User: The target is a DUF507 domain-containing protein from Microvirga: MPKQSHPPYRMYSPSLDAMMREVLHTLGDIAFANEVELEKVEESVRDPDLRESIKDKIRTAHQQRRQPYVDLLETLRRQQHRQSFAA

The starting nanobody, numbered sequentially rather than by an antibody scheme, is: QWQLVESGGGLVQAGGSLRLSCTASGFTFDGFLVGWYRQTAGNEREWVAWIYGPPHTTYADSVKGRFTISRDNAKNTVYLQMNSLKPEDTAVYYCAAENVSPDSTDTRLYWGQGTPVTVSS

Backbone model:
Amino acid sequence: MPKQSHPPYRMYSPSLDAMMREVLHTLGDIAFANEVELEKVEESVRDPDLRESIKDKIRTAHQQRRQPYVDLLETLRRQQHRQSFAA
Amino acid sequence: QWQLVESGGGLVQAGGSLRLSCTASGFTFDGFLVGWYRQTAGNEREWVAWIYGPPHTTYADSVKGRFTISRDNAKNTVYLQMNSLKPEDTAVYYCAAENVSPDSTDTRLYWGQGTPVTVSS
Repeated sequence: MPKQSHPPYRMYSPSLDAMMREVLHTLGDIAFANEVELEKVEESVRDPDLRESIKDKIRTAHQQRRQPYVDLLETLRRQQHRQSFAA
Repeated sequence: QWQLVESGGGLVQAGGSLRLSCTASGFTFDGFLVGWYRQTAGNEREWVAWIYGPPHTTYADSVKGRFTISRDNAKNTVYLQMNSLKPEDTAVYYCAAENVSPDSTDTRLYWGQGTPVTVSS
């Protein structure tokens, strides 16, 4: 969606687009950080049972950390759709 | 079995262009955040760009205005058009994908095997 120069107060187009980009970037950052954490455990923990237990805790924490952003992304996606097809 | 396959890398002179492709098999990109990382020898992977359905794209500052990420859902493929290439863009480029659907329990970050890009001066 193209940005319009000098919008006085546009909650529909530029703010929605900026919020979408910020949420998407945050989700990408969270996912990459989780991958780095999992890789460190894979490399450093040699006992297979302990290794998988630690990785499962990391995965659970990751799901909890990402979920508010996933929910926000869906909210923003629905808001964008509503603006496209005004009821 | 899922798979991400990159292609389109190669050797190009500075100022030139390349188009990278990332095709998924075993899943579709619906509800996925898809993007590119790159890695130079001796360094950690660096984020390049993300796409979530058109038109939502974001770019690292170092590539804004030169790179364009796009998506073709019919081909289940994401592209990275790289223009005005510099020697500093020399790297192995990796495709990455994350399911961001609100009801998904799959939180993995999927990676391709990488496609090397060399930009000569």

Reply: All structures and binding outcomes here are computed predictions, not measurements.

User: The first mutant is T58E/E98W. In the binder, CDR2's Thr58 grazes target Arg21, while CDR3's Glu98 contacts target Ala31 and forms a salt bridge with Arg66. Is this a gain or a loss for binding?

Reply: A predicted loss. Glu58 only brushes target Arg21 and His25. Trp98 keeps target Ala31 without the salt bridge, and binder Leu109 loses that alanine. The large ring may crowd the spot, though either replacement could be responsible.

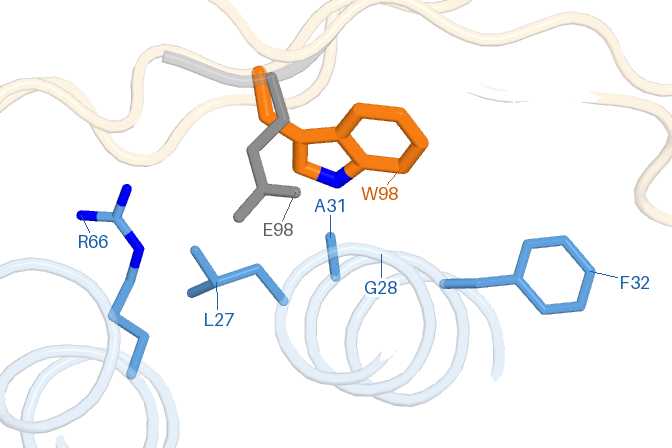
E98W near target Ala31 and Arg66, with the old side chain gray, the new one orange and target residues blue. In every panel, a dashed line is a polar contact in that particular model; the description keeps to bonds found in a majority of the models.

User: In CDR2, Tyr52 lies against target Met20, Leu24, Leu73 and Arg77, while Pro55 has no lasting contact. Does Y52P/P55I make a weaker binder?

Reply: Yes, much weaker in the prediction, with no reliable placement on the target. Stripping an aromatic ring from that largely hydrophobic patch is a likely cause, though the replacements aren't separated.

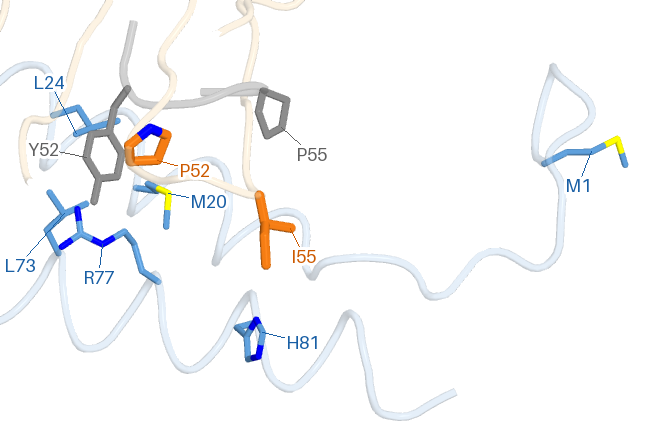
Y52P/P55I with target Met20, Leu24, Leu73 and Arg77.

User: CDR2's His56 touches target Met20 and Leu24 and hydrogen-bonds to Gln80. Tell me if H56E compromises binding.

Reply: It doesn't; predicted binding strengthens, and H56E is carried forward. Glu56 keeps target Met20 and Gln80 but sits near the similarly charged Asp17, so the contacts don't explain the gain.

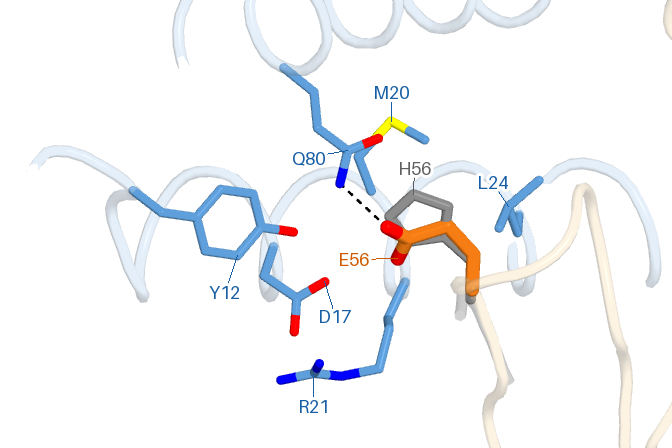
H56E with target Asp17, Met20, Leu24 and Gln80.

User: Is E98V a gain or a loss? It replaces the glutamate that meets target Ala31 and pairs with Arg66.

Reply: A computed gain, so the best design so far becomes H56E/E98V. Val98 keeps target Ala31 and gives up the salt bridge. A compact nonpolar side chain probably suits this spot, since it costs less to remove from water than a charged one.

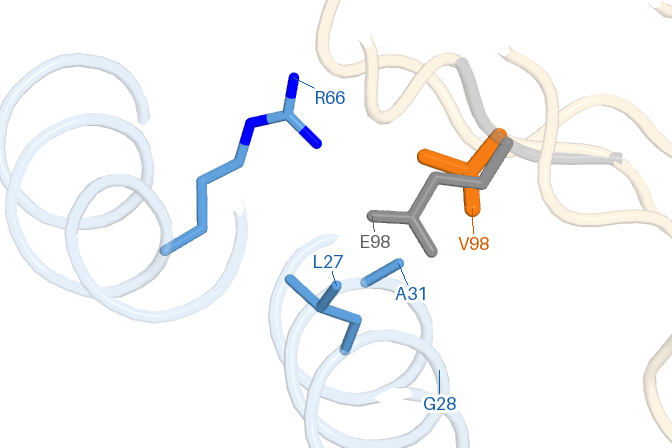
E98V with target Leu27, Gly28, Ala31 and Arg66.

User: Binder Pro55 has no regular partner on the target. Does P55R weaken binding?

Reply: No, modelled binding is about unchanged, and proline stays. Arg55 finds no steady partner either, which may be why.

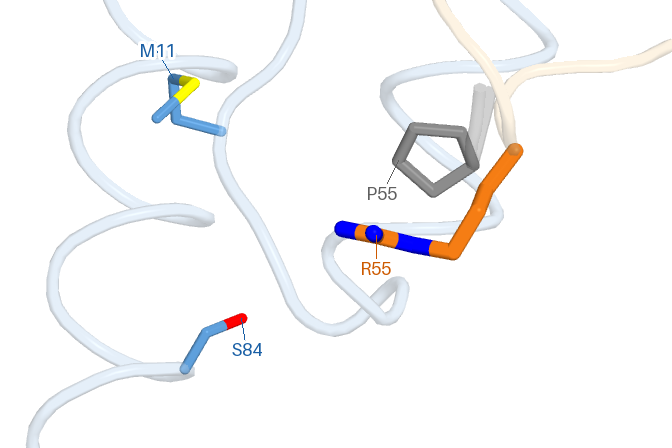
P55R with target Met11 and Ser84.

User: CDR3's Thr107 rests against target His62 and Arg66. Tell me if T107N compromises binding.

Reply: No, predicted binding is intact, though no better, so threonine stays. Asn107 keeps both contacts and adds hydrogen bonds to target Gln63 and, through the backbone, His62. These may merely replace bonds to water.

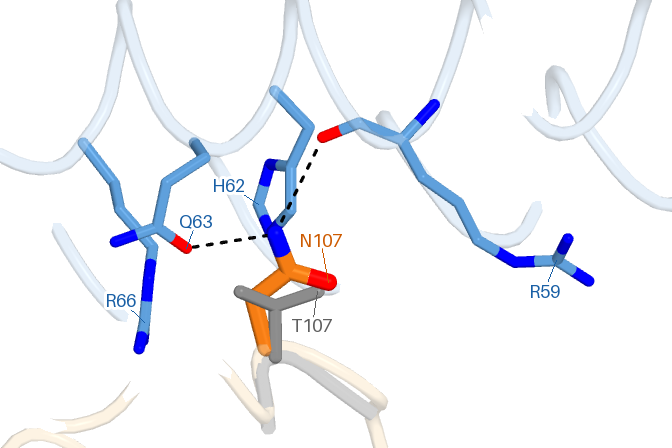
T107N with target His62, Gln63 and Arg66.

User: CDR1's Leu33 contacts target Leu24 and Leu27, and CDR3's Val100 contacts target Leu27 and Leu73. Is L33D/V100L a gain or a loss?

Reply: A large predicted loss, leaving no dependable model of the complex. Burying aspartate's charge among leucines is probably costly, but the larger Leu100 may contribute.

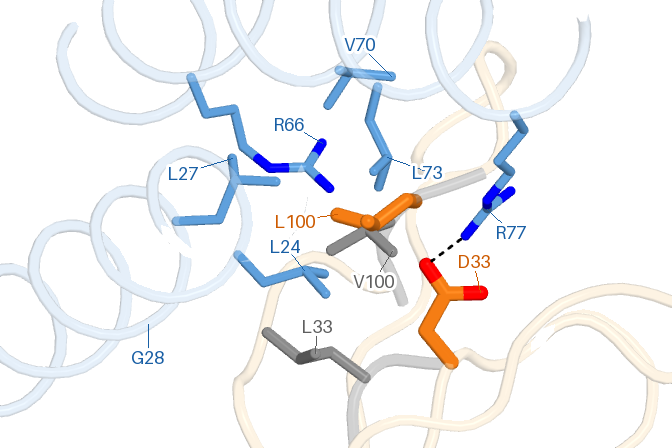
L33D/V100L with target Leu24, Leu27 and Leu73.

User: CDR2's Trp50 covers target Gly28, and CDR3's Leu109 meets target Ala31, Phe32 and Glu35. Does W50Q/L109D make a weaker binder?

Reply: Yes, it is expected to be weaker. Gln50 only skims target Leu24, His25 and Gly28, as Asp109 does target Ala31 and His62. Binder Glu56 and Thr107 stop packing against target Met20 and His62, respectively. Binder Ser101 gains a backbone hydrogen bond with target Arg66, and framework Trp111 reaches target Glu35, but these apparently cannot make up for two lost hydrophobic side chains.

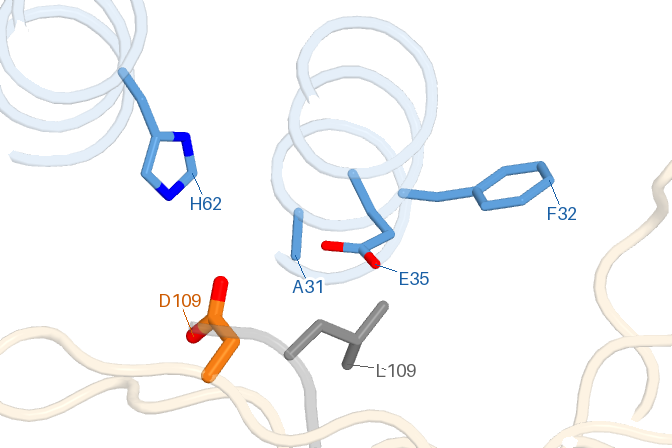
L109D with target Ala31, Phe32, Glu35 and His62.

User: L33D/S101R replaces the leucine beside target Leu24 and Leu27, and a CDR3 serine that grazes target Val70. Tell me if it compromises binding.

Reply: Yes, severely in the prediction, and no convincing bound arrangement emerges. Both mutants containing Asp33 fare badly, which casts suspicion on that charge without isolating it.

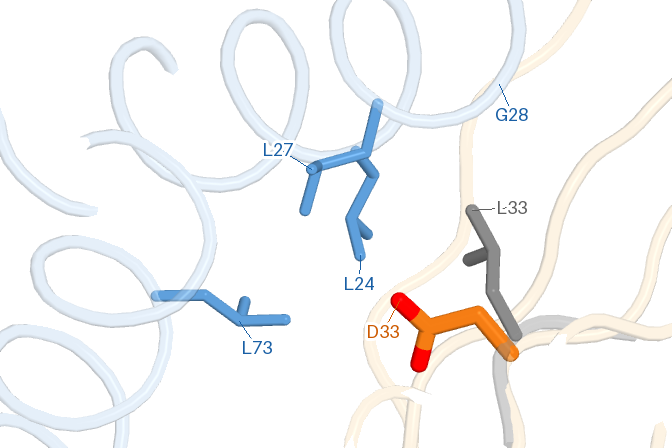
L33D, overlaid on the earlier design's pose, with target Leu24, Leu27 and Leu73.

User: CDR3's Asn99 makes a backbone hydrogen bond with target Arg66. Is N99Y a gain or a loss?

Reply: A large computed loss, with the binder's position left uncertain. A backbone bond alone doesn't explain this. Asparagine may support the loop's shape in a way that bulky tyrosine cannot.

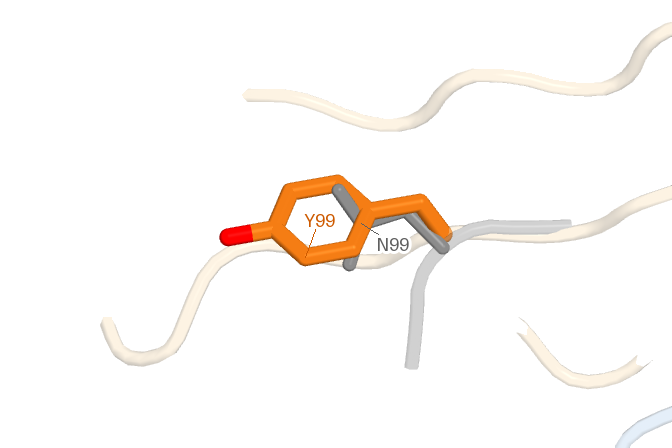
N99Y, overlaid on the earlier design's pose, with no target residue close enough to draw.

User: Does W50Y, replacing the tryptophan over target Gly28, weaken binding?

Reply: No, predicted binding is much the same, and tryptophan stays. Tyr50 contacts target His25 and Gly28 and hydrogen-bonds to that glycine's backbone. Glycine leaves a flat spot on the helix, which either aromatic ring seems able to cover.

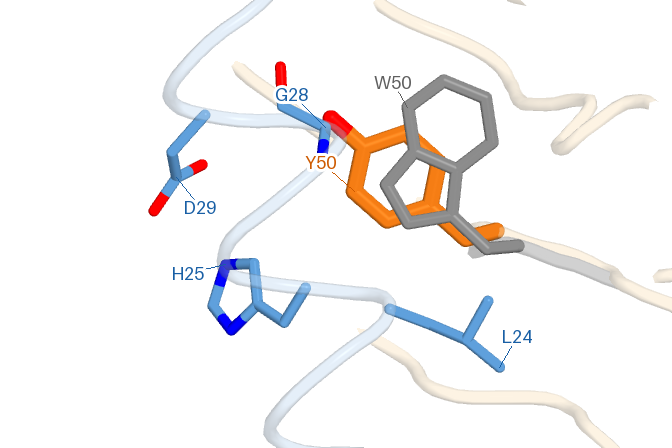
W50Y with target His25 and Gly28.

User: Binder Val100 touches target Leu27 and Leu73. Also in CDR3, Pro102 meets target Glu74 and has a backbone hydrogen bond with Gln67. Tell me if V100W/P102R compromises binding.

Reply: Yes, modelled binding suffers greatly. Trp100 only grazes target Leu27, Arg66 and Val70, although Arg102 contacts target Val70 and Glu74 and forms a salt bridge with Asp71. Binder Arg45, Glu56 and Leu109 lose their respective links to target Phe32, Gln80 and Ala31. Perhaps the larger side chains push the whole binder out of position.

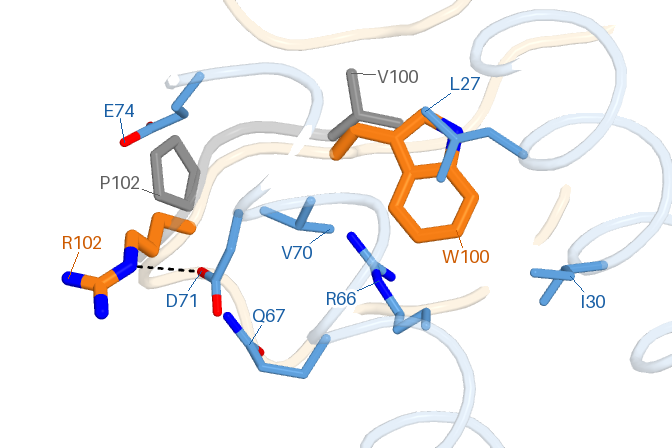
V100W/P102R with target Leu27, Val70, Asp71 and Glu74.

User: Is L109Y a gain or a loss? That leucine sits against target Ala31, Phe32 and Glu35.

Reply: A large predicted loss. Tyr109 touches the same residues, so the contacts don't account for it. Its longer, rigid side chain may fit the space less well.

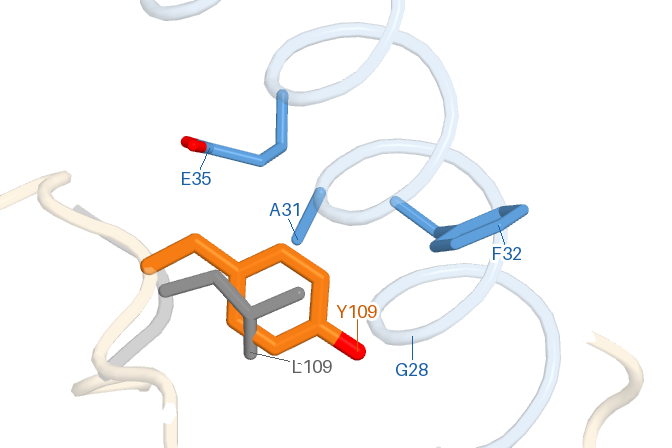
L109Y with target Ala31, Phe32 and Glu35.

User: Does T107S, trimming the threonine against target His62 and Arg66, make a weaker binder?

Reply: No, computed binding holds about level, and threonine stays. Ser107 hydrogen-bonds to target His62 and still touches Arg66, suggesting that the methyl group is dispensable.

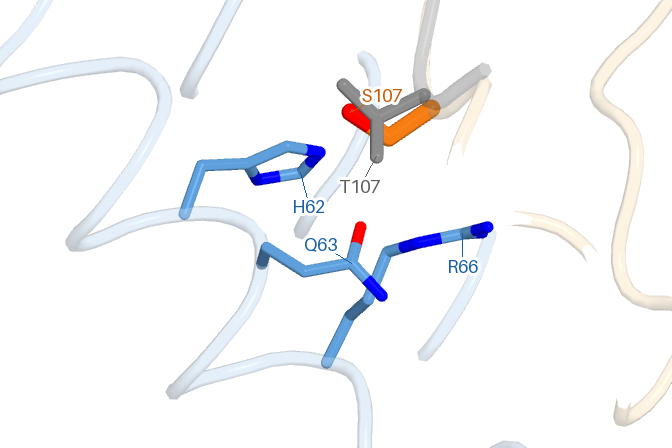
T107S with target His62, Gln63 and Arg66.

User: CDR2's Gly53 just reaches target Arg77. Tell me if G53K compromises binding.

Reply: No, predicted binding is about the same, so glycine stays. Lys53 lies against target Arg77, bringing positive charges together. Binder Thr107 gains contact with target Gln63, while binder Glu56 loses its bond to target Gln80. These effects may cancel.

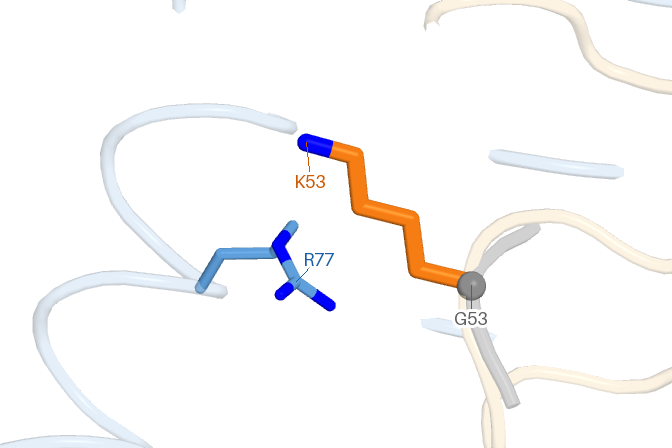
G53K with target Arg77.

User: Returning to the leucine against target Ala31, Phe32 and Glu35, is L109K a gain or a loss?

Reply: A large modelled loss, with no trustworthy placement of the binder. Lysine could in principle pair with target Glu35, but leucine's shape and nonpolar surface seem to matter more.

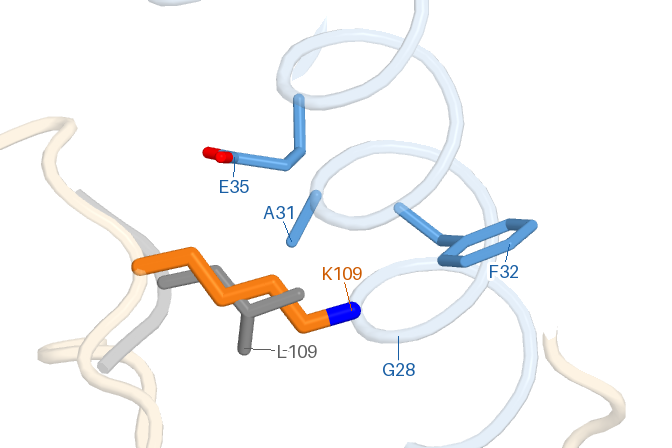
L109K with target Ala31, Phe32 and Glu35.

User: Binder Leu33 meets target Leu24 and Leu27, while CDR3's Thr105 brushes target Gln63. Does L33F/T105Q weaken binding?

Reply: Yes, predicted binding is far weaker, and the complex is too uncertain to read contacts from. Phenylalanine is hydrophobic but may be too large here, although T105Q could share the blame.

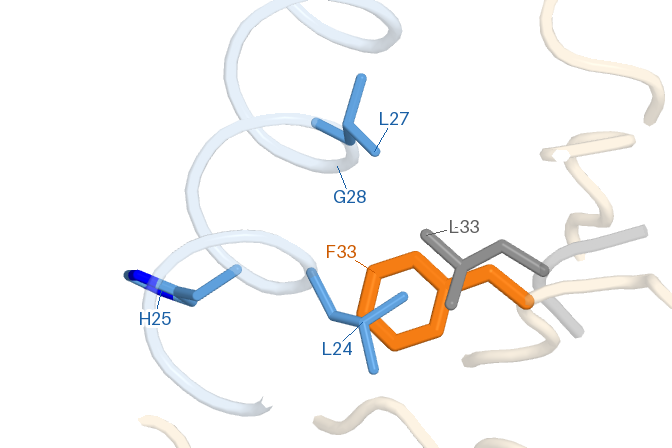
L33F with target Leu24 and Leu27.

User: CDR3's Ser104 lightly touches target Gln63 and Arg66. Tell me if S104Y compromises binding.

Reply: No, binding is expected to hold without improving, so serine stays. Tyr104 only skims target Arg66, and binder Thr107 trades packing against target His62 for a hydrogen bond. Position 104 probably has room to spare at the interface's edge.

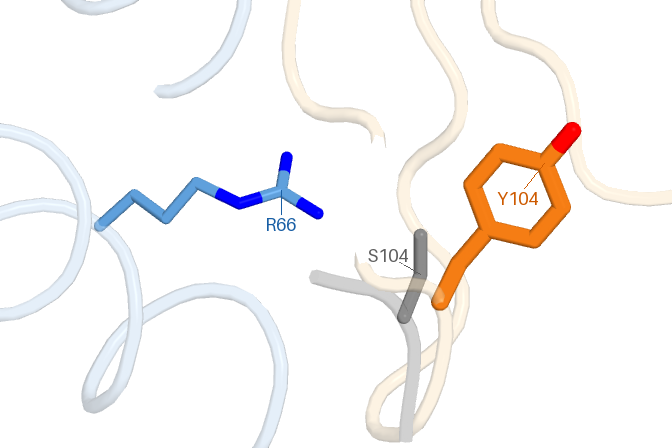
S104Y with target Arg66.

User: In the best design so far, Pro55 has no steady contact, while Glu56 touches target Met20 and Leu24 and hydrogen-bonds to Gln80. Is P55R/E56N a gain or a loss?

Reply: A predicted gain, and both replacements are kept. Arg55 still lacks a steady partner, while Asn56 retains target Met20 and the Gln80 bond. Since P55R alone changes little, E56N probably drives the gain, perhaps by removing a negative charge near target Asp17.

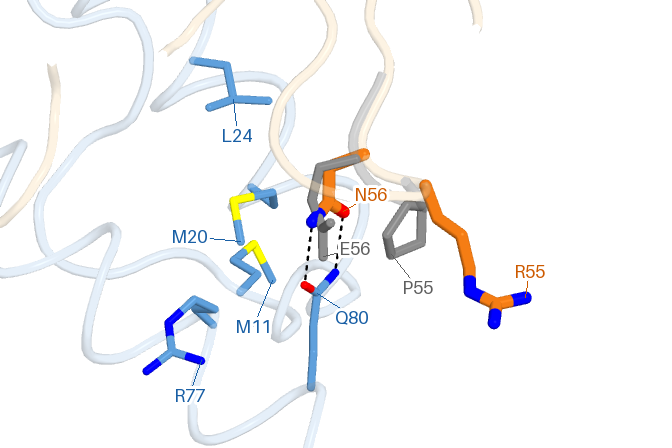
P55R/E56N with target Met20, Leu24 and Gln80.

User: Which design is best overall?

Reply: The one carrying P55R/H56N/E98V relative to the start, with far better predicted binding and a confidently modelled interface: QWQLVESGGGLVQAGGSLRLSCTASGFTFDGFLVGWYRQTAGNEREWVAWIYGPRNTTYADSVKGRFTISRDNAKNTVYLQMNSLKPEDTAVYYCAAVNVSPDSTDTRLYWGQGTPVTVSS

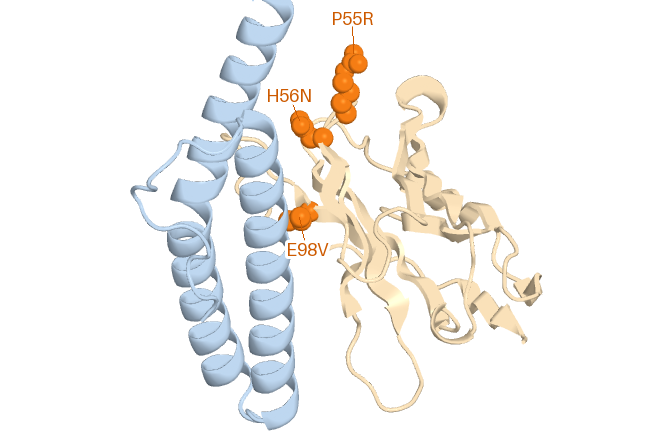
The final complex, with the target pale blue, the binder pale orange and the side chains changed by P55R/H56N/E98V as orange spheres.

User: What does this target want from a binder?

Reply: The predictions favor closely fitting nonpolar side chains against its helices: binder Leu33 at target Leu24, Val98 at target Ala31, Val100 at target Leu27 and Leu73, and Leu109 at target Ala31, Phe32 and Glu35. They also favor aromatic rings, with binder Tyr52 across target Leu24, Leu73 and Arg77, and tryptophan or tyrosine at binder position 50 over target Gly28. Framework Tyr37, Arg45 and Trp111 meet target Phe32, and framework Trp47 meets target His25, though no mutant tests them.

Among the binder's polar positions, the predictions favor keeping Asn99 and placing asparagine at 56, an uncharged partner for target Gln80. Binder positions 53, 55, 104 and 107 tolerate the single replacements tried.

They disfavor tyrosine at binder position 99 and tyrosine or lysine at 109. From paired replacements only, they also argue against charge or extra bulk at 33, proline at 52 and tryptophan at 98 or 100. Here, an added hydrogen bond or salt bridge appears to count for less than a good hydrophobic fit.